# Side-chain swaps in an antibody Fv against human MPRIP

The antibody Fv covered a surface of human myosin phosphatase Rho-interacting protein (MPRIP) formed by arginine-rich strands, their neighboring loops and a short helix. All structures and binding outcomes described here were computed, and none was measured.

Target sequence: KPIYGGWLLLAPDGTDFDNPVHRSRKWQRRFFILYEHGLLRYALDEMPTTLPQGTINMNQCTDVVDGEGRTGQKFSLCILTPEKEHFIRAETKEIVSGWLEMLMVYPR

Starting Fv: VH: EVQLVESGGGLVQPGRSLRLSCAASGFTFSNYAMHWVRQAPGKGLEWVSTISGSGKQTYYADSVEGRFTISRDNAKNSLYLQMNSLRAEDTAVYYCAKDYPNDEGYFDSWGQGTLVTVSS VL: DIQMTQSPSSLSASVGDRVTITCRASWSISSYLAWYQQKPGKAPKLLIYAASTLQSGVPSRFSGSGSGTDFTLTISSLQPEDVATYYCQQYYFYPLTFGQGTKVEIK

The predicted pose of the binder on its target:
């Protein structure tokens, strides 16, 4: 059951912010839906039936931290999992703060 | 049916300014990033500028940054390109183009284009 | 900037021929590649996005393949209405960049 959702910008998989070529990579606008069982899925539009582009298992998340130092972008977060780092960015402080509140309950 | 209609092109002298408009219909304009792409006579396509659906994020090609300003009026379903300090190399057909809802960066609908000629 | 290099610059083929156009990126763009068709005097038209996904309404004789740096547009059986210039475009990096174009003609 969905408990939170909205449009965010997602850095492409494998982006290394210390690599100057990667810093020119276009962030991908995706609609994120957080489900109560800890699945965070993102897709090309806001319809829940749209085939997702990817998912993040928040139950495996080790940390959610401010992303500005790594990404150089305001209103960004880094979601750490054992497999990879995910970087998301919102348009406003209010939006990113809402997402941080919803996501920060998961890290152990 | 998506329709994009550019206007405002014409002949101008170097150093002068021109404002292009694009009237959009057939889709919820504010949901989509919009782009300007230009094509010099007999040449290939060159991306010029992008503006997000909300208007809060803008991007420019190096060749126009500082001289061109992309903007939109979501209440009027209109996209604009303010072109200042025009140069001969800005001579091109300018196309208005629509992105996909997730701002992917490819152009699923294009206008007919409006010609800008910059010469003495 | 990511340079997109198309080959050939132009080609001439007969109706019914299989036509192949290649596009090479100067750096990996994953599968973030689109192909456009532009007929003389007209605006470009999207054919393929995500390297291989056919846009709605585009004839099935068009197909795309590739990932990373090397991409191909194929027209399985060239038709008279396919006379056009074809462009590839990457959308993985800003600035968005196009190939130089490939002009396709009928012999």
């Amino acid at each position: 059951k969905p408990i939170y959702g909205g449009w965010l910008l997602l850095a492409p998989d494998g982006t290394d912010f210390d690599n100057p070529v990667h810093r020119s990579r276009k962030w991908q606008r995706r609609f994120f839906i957080l489900y109560e069982h800890g699945l965070l899925r993102y897709a090309l539009d806001e319809m829940p039936t749209t085939l997702p582009q990817g998912t993040i298992n928040m139950n495996q998340c080790t940390d959610v931290v401010d992303g500005e130092g790594r990404t150089g972008q305001k209103f960004s977060l880094c979601i750490l999992t054992p497999e990879k780092e995910h970087f998301i960015r919102a348009e406003t402080k209010e939006i990113v703060s809402g997402w941080l509140e919803m996501l920060m309950v998961y890290p152990r | 049916e998506v329709q994009l209609v550019e206007s405002g092109g014409g002949l101008v002298q170097p150093g002068r300014s021109l404002r292009l408009s694009c009237a959009a219909s057939g889709f919820t304009f504010s949901n989509y990033a919009m782009h300007w792409v230009r094509q010099a006579p007999g040449k290939g396509l060159e991306w010029v500028s992008t503006i997000s659906g909300s208007g809060k994020q803008t991007y420019y090609a190096d060749s126009v940054e500082g001289r061109f300003t992309i903007s939109r009026d979501n209440a009027k379903n209109s996209l604009y390109l303010q072109m200042n300090s025009l140069r001969a190399e800005d001579t091109a057909v300018y196309y208005c183009a629509k992105d996909y809802p997730n701002d992917e960066g490819y152009f699923d609908s294009w206008g007919q284009g409006t010609l800008v000629t910059v010469s003495s | 900037d990511i340079q997109m290099t198309q080959s050939p610059s132009s080609l001439s083929a007969s109706v019914g021929d299989r036509v192949t156009i290649t596009c090479r990126a100067s750096w990996s763009i994953s599968s973030y590649l689109a192909w456009y068709q532009q007929k003389p005097g007209k605006a470009p038209k999207l054919l393929i996005y995500a390297a291989s996904t056919l846009q709605s309404g585009v004839p099935s004789r068009f197909s795309g393949s590739g990932s990373g740096t090397d991409f191909t547009l194929t027209i399985s059986s060239l038709q008279p209405e396919d006379v056009a210039t074809y462009y590839c475009q990457q959308y993985y990096f800003y600035p968005l960049t196009f190939g130089q174009g490939t002009k396709v003609e009928i012999k």

Binder residues are marked HC (heavy chain) or LC (light chain), and unmarked residues belong to the target. Numbering is sequential along each chain.

Initially, CDR-H3 lay against Lys26, Arg29, Arg30 and Leu44, while CDR-H2 reached Glu91. The light chain covered Pro12 and much of the stretch from Val21 to Gln28. This design served as the first running best.

## 1. LC Tyr92→Trp and LC Phe93→Trp

In CDR-L3, LC Tyr92 rested against Pro12 and Arg25 and shared a main-chain hydrogen bond with Lys26, while LC Phe93 contacted Val21, Ser24 and Arg25. With tryptophan at both positions, predicted binding was far weaker than for the starting design. The variant could not be placed reliably on the target. The larger rings may have crowded the site, though neither swap was tested alone.

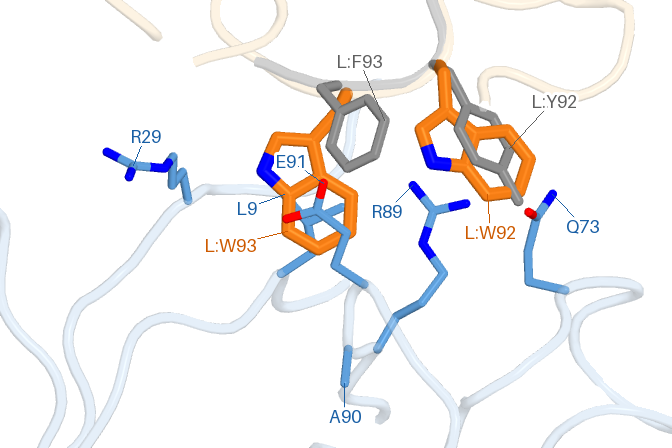
LC Tyr92→Trp and LC Phe93→Trp with Leu9, Arg29, Arg89 and Glu91, the earlier binder overlaid on the new pose (old side chains gray, new ones orange, target residues blue). Here and below, any dashes link polar atoms that lie close in one sampled model; the discussion ignores those that don't recur across predictions.

## 2. HC Asp103→Trp and LC Phe93→His

HC Asp103 in CDR-H3 lay against Arg29 and made a backbone hydrogen bond with Lys26; LC Phe93 covered Val21, Ser24 and Arg25. The variant scored far below the running best, and its binding geometry was uncertain. Removing an acid beside an arginine could have been costly, as could exchanging a hydrophobic ring for a smaller, polar one.

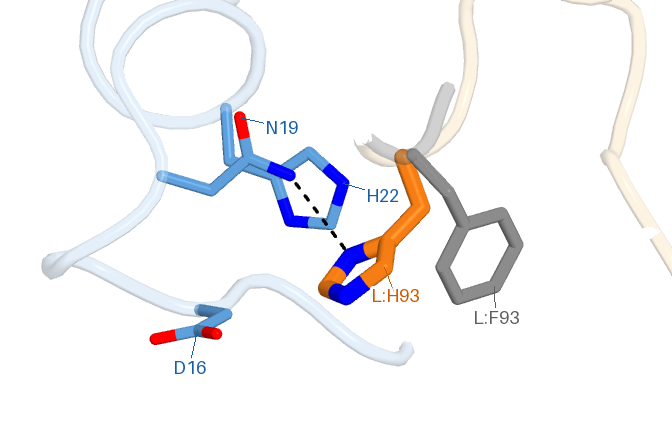
LC Phe93→His with Asp16, Asn19 and His22, the earlier binder overlaid on the new pose.

## 3. HC Asp103→Glu and LC Tyr32→Gln

Here HC Asp103, next to Arg29, was lengthened by a methylene group, and LC Tyr32 in CDR-L1, which hydrogen-bonded to Gln28, became glutamine. Predicted binding was stronger, and the variant became the running best.

HC Glu103 kept the earlier contacts and added a salt bridge to Arg29, despite approaching the like-charged Glu91. LC Gln32 only grazed Gln28. The longer reach of glutamate was a plausible source of the gain, although the two swaps were not separated.

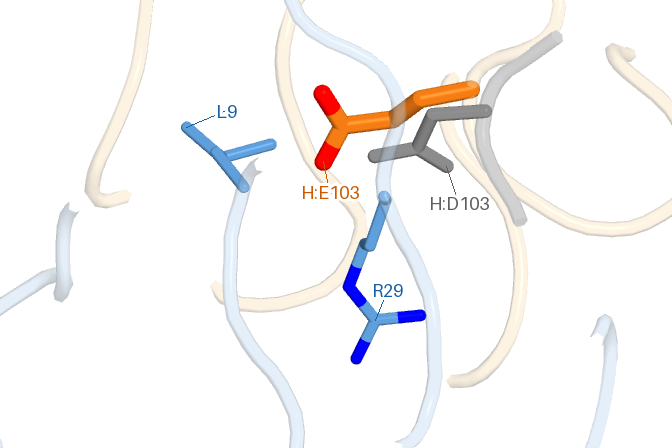
HC Asp103→Glu with Leu9 and Arg29.

## 4. HC Glu104→Ser and LC Trp27→Phe

HC Glu104 in CDR-H3 made a backbone hydrogen bond with Lys26, and LC Trp27 in CDR-L1 leaned on Val21. Together, the swaps were predicted to destabilize the complex greatly and were dropped. No dependable arrangement of the partners emerged. Serine removed a negative charge near a basic surface and phenylalanine offered Val21 a smaller ring, so either might have contributed.

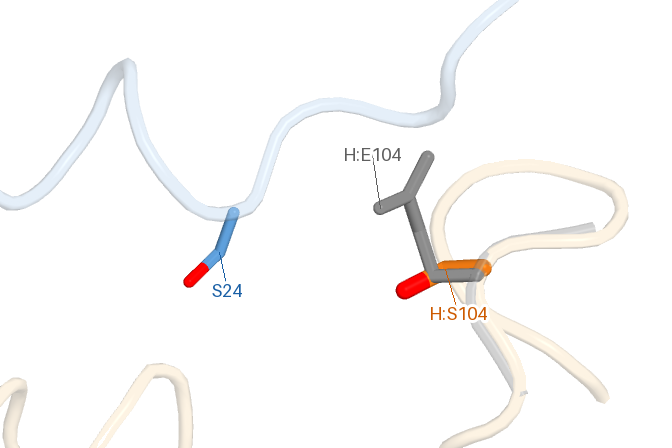
HC Glu104→Ser with Ser24, the earlier binder overlaid on the new pose.

## 5. HC Asn102→Trp and LC Trp27→His

In the running best, HC Asn102 of CDR-H3 sat against Trp7 and Leu44, and LC Trp27 still touched Val21. This pair of swaps scored far below that design. The modelled complex was too uncertain for contacts to be assigned, leaving both added bulk in CDR-H3 and reduced hydrophobic cover of Val21 as possible causes.

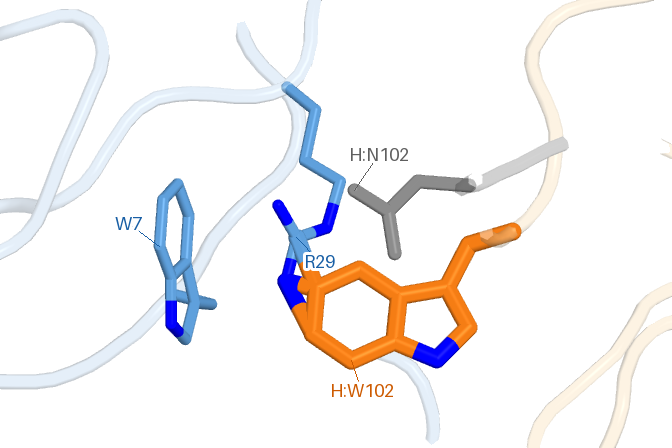
HC Asn102→Trp with Trp7 and Arg29, the earlier binder overlaid on the new pose.

## 6. LC Tyr92→Phe and LC Phe93→Ser

LC Tyr92, beside Pro12, Arg25 and Lys26, gave up its hydroxyl, and LC Phe93 gave up the ring that met Val21, Ser24 and Arg25. Predicted binding was much weaker, with no well-defined placement of the Fv, so the running best stood. Every replacement of LC Phe93 had accompanied a large loss, suggesting that phenylalanine fitted this patch closely, but each had come with a second swap.

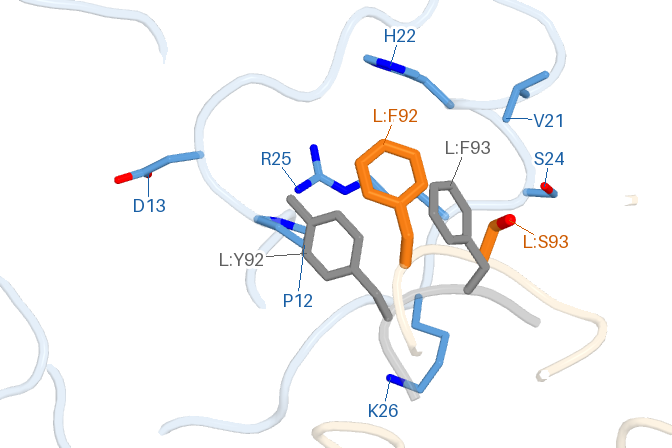
LC Tyr92→Phe and LC Phe93→Ser with Pro12, Val21, Ser24, Arg25 and Lys26.

## 7. LC Trp27→Tyr and LC Tyr94→Phe

LC Trp27 contacted Val21, while LC Tyr94 in CDR-L3 lay along Lys26 and formed a main-chain hydrogen bond with Ser24. The variant scored above the running best and replaced it.

LC Tyr27 retained Val21 and also reached His22, which it both touched and hydrogen-bonded. LC Phe94 reproduced the contacts of its predecessor. This pattern pointed to LC Tyr27, whose ring carries a hydrogen-bonding hydroxyl, as the likelier contributor, without excluding a role for LC Phe94.

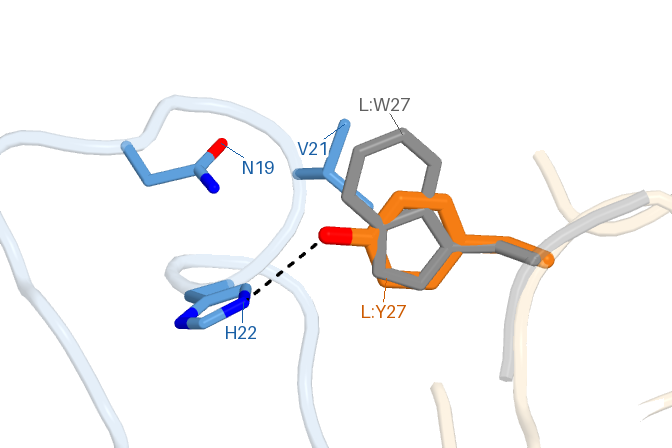
LC Trp27→Tyr with Asn19, Val21 and His22.

## 8. HC Asn102→Trp

HC Asn102, in contact with Trp7 and Leu44, was now changed to tryptophan alone. The swap was predicted to destabilize the complex severely and was not kept.

The indole met Trp7 and Arg29 but not Leu44. Nearby, HC Pro101 lost its backbone hydrogen bond to Arg29, and HC Glu103 lost both its close contact and its salt bridge with that residue. The bulky ring probably disturbed the way the loop held the arginine.

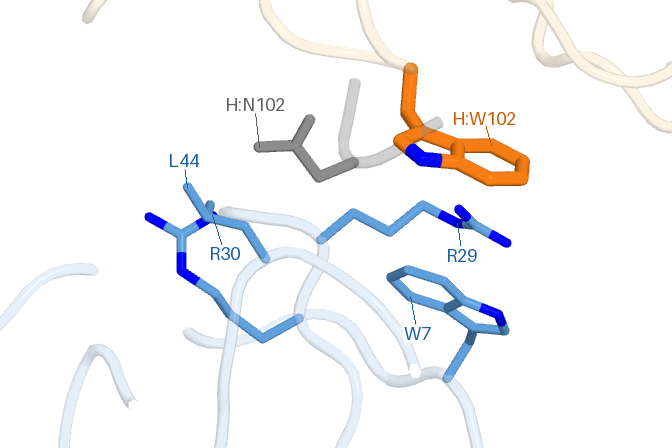
HC Asn102→Trp with Trp7, Arg29, Arg30 and Leu44.

## 9. HC Asn102→Phe

Phenylalanine next took the place of HC Asn102 beside Trp7 and Leu44. Predicted binding was far weaker than for the running best, and the model gave no trustworthy contacts. Even this ring may have been too large or too nonpolar for a site bordered by charged residues.

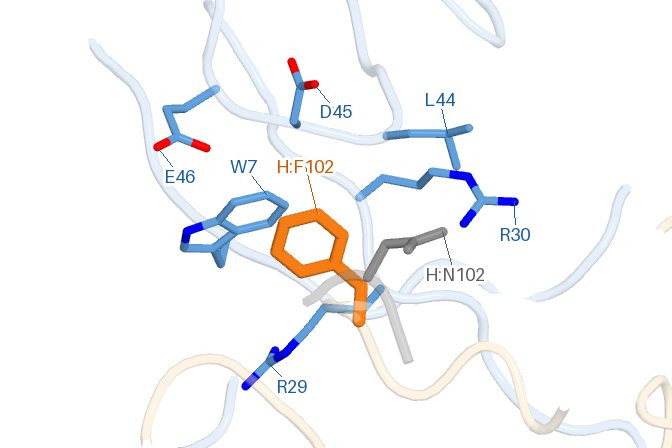
HC Asn102→Phe with Trp7, Arg29, Arg30, Leu44 and Asp45.

## 10. HC Asn102→His

The same neighbor of Trp7 and Leu44, HC Asn102, was swapped for histidine. This variant scored slightly above the running best and was carried forward.

HC His102 lay against Trp7, and HC Pro101 picked up the contact with Leu44. Backbone hydrogen bonds were lost between HC Pro101 and Arg29 and between HC Glu103 and Lys26, but the salt bridge to Arg29 survived. A compact, polar ring apparently fitted where larger ones had not, and the lost bonds may have limited the gain.

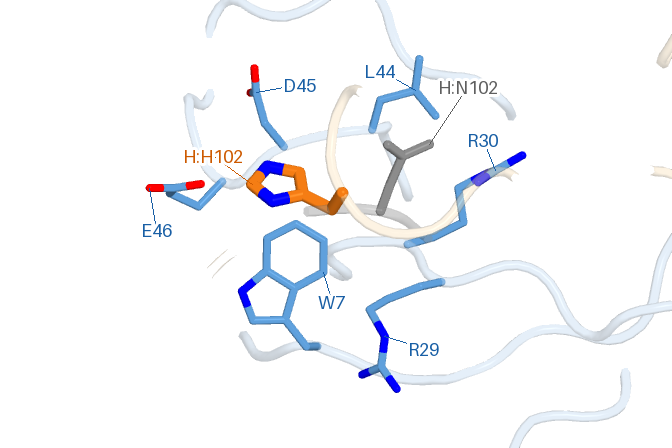
HC Asn102→His with Trp7, Arg29, Leu44 and Asp45.

## 11. HC Gln57→Glu

HC Gln57 in CDR-H2 made only glancing contact with Leu9, Arg89 and Glu91. Glutamate was predicted to stabilize the complex slightly, giving a new running best. It formed a salt bridge with Arg89. Because glutamine and glutamate are nearly identical in shape, the added charge was the likely cause.

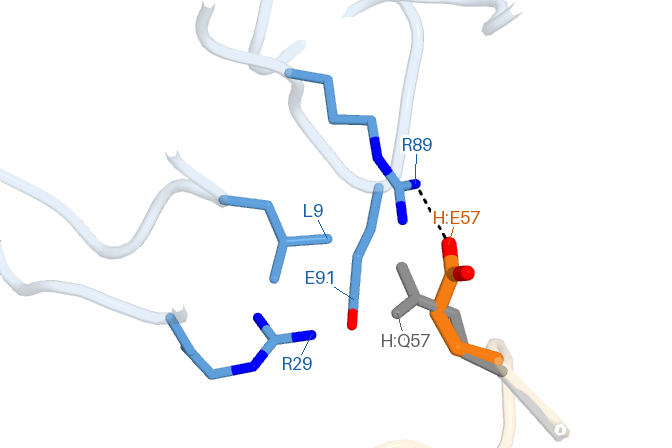
HC Gln57→Glu with Leu9, Arg29, Arg89 and Glu91.

## 12. HC Gly105→Asp

HC Gly105 in CDR-H3 just brushed Lys26. With aspartate there, the variant scored far below the running best and had no reliable bound arrangement, so contacts could not explain the loss. Although an acid might pair with a nearby lysine, the loop may have needed the small size or backbone freedom of glycine.

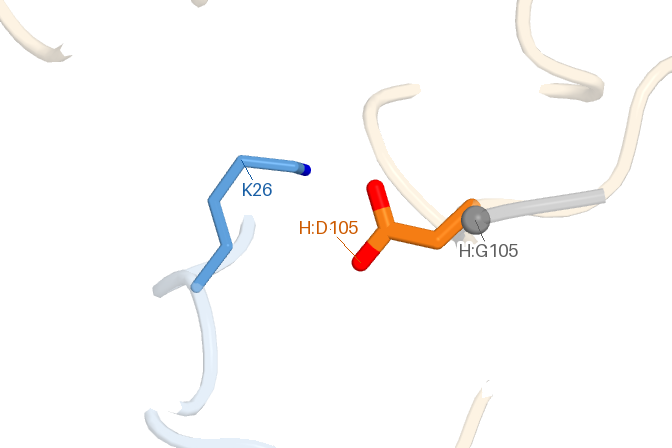
HC Gly105→Asp with Lys26, the earlier binder overlaid on the new pose.

## 13. HC Glu103→Tyr and LC Phe94→Tyr

HC Glu103 lay against Arg29 and formed a salt bridge with it, while LC Phe94 engaged Ser24 and Lys26. Tyrosine at both positions made predicted binding much weaker, and neither swap was retained.

HC Tyr103 touched Leu9 and Arg29 and regained the backbone hydrogen bond with Lys26, and HC His102 also reached Arg29. LC Tyr94, the starting residue, preserved the contacts at its position. Loss of the salt bridge probably outweighed the added contacts, though the swaps were tested only together.

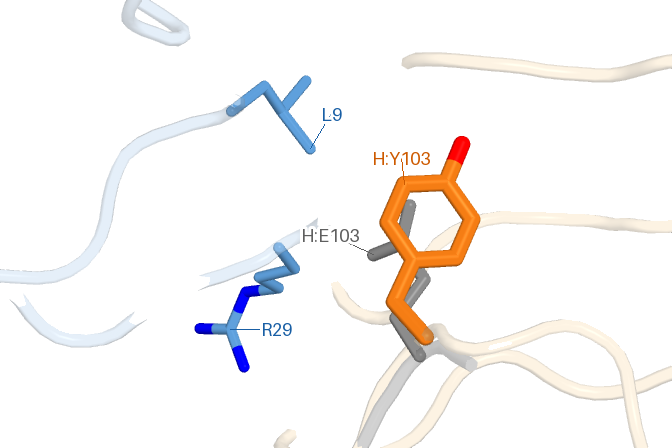
HC Glu103→Tyr with Leu9 and Arg29.

## 14. HC Tyr59→Gln

HC Tyr59 in CDR-H2 scarcely reached Arg89. Predicted binding was essentially unchanged by the swap, and the running best was retained. HC Gln59 made no consistent contact with the target, while HC Lys56 came to rest on Thr92. HC position 59 therefore seemed peripheral to the interface.

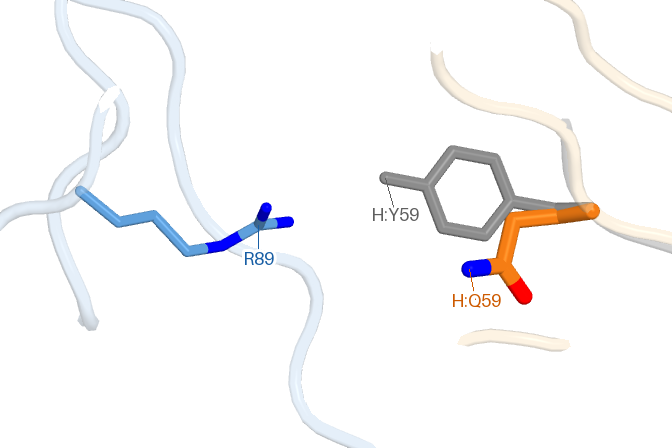
HC Tyr59→Gln with Arg89.

## The highest-ranked design and the target's preferences

Variant 11 ranked highest, with a confidently modelled interface and far stronger predicted binding than the starting design. It carried HC Gln57→Glu, HC Asn102→His, HC Asp103→Glu, LC Trp27→Tyr, LC Tyr32→Gln and LC Tyr94→Phe.

Final Fv: VH: EVQLVESGGGLVQPGRSLRLSCAASGFTFSNYAMHWVRQAPGKGLEWVSTISGSGKETYYADSVEGRFTISRDNAKNSLYLQMNSLRAEDTAVYYCAKDYPHEEGYFDSWGQGTLVTVSS VL: DIQMTQSPSSLSASVGDRVTITCRASYSISSQLAWYQQKPGKAPKLLIYAASTLQSGVPSRFSGSGSGTDFTLTISSLQPEDVATYYCQQYYFFPLTFGQGTKVEIK

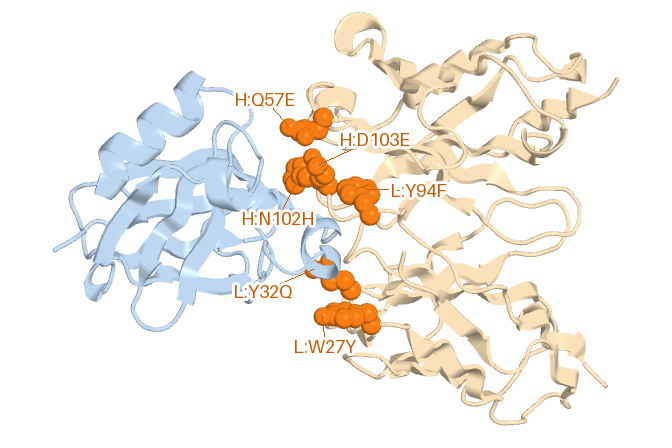
The whole final complex, with MPRIP pale blue, the Fv pale orange and side chains that differ from the start as orange spheres.

The predictions favored an acidic heavy-chain surface facing the target's arginines, with HC Glu103 paired to Arg29, HC Glu104 to Arg30 and HC Glu57 to Arg89. Beside Trp7, they preferred a compact, polar residue at HC position 102, with histidine slightly ahead of asparagine. HC Pro101 against Leu44 and a hydrogen bond from HC Ser54 to Glu91 completed this side.

On the light chain, the favored surface was aromatic. LC Tyr27 met Val21 and His22, while LC Tyr92, LC Phe93 and LC Phe94 covered Pro12, Val21 and Ser24 through Lys26, supported by main-chain hydrogen bonds.

The predictions argued most directly against tryptophan or phenylalanine at HC position 102 and aspartate in place of HC Gly105. On the less certain evidence of paired swaps, they also disfavored replacing LC Tyr92 or LC Phe93 and removing the acids at HC positions 103 and 104.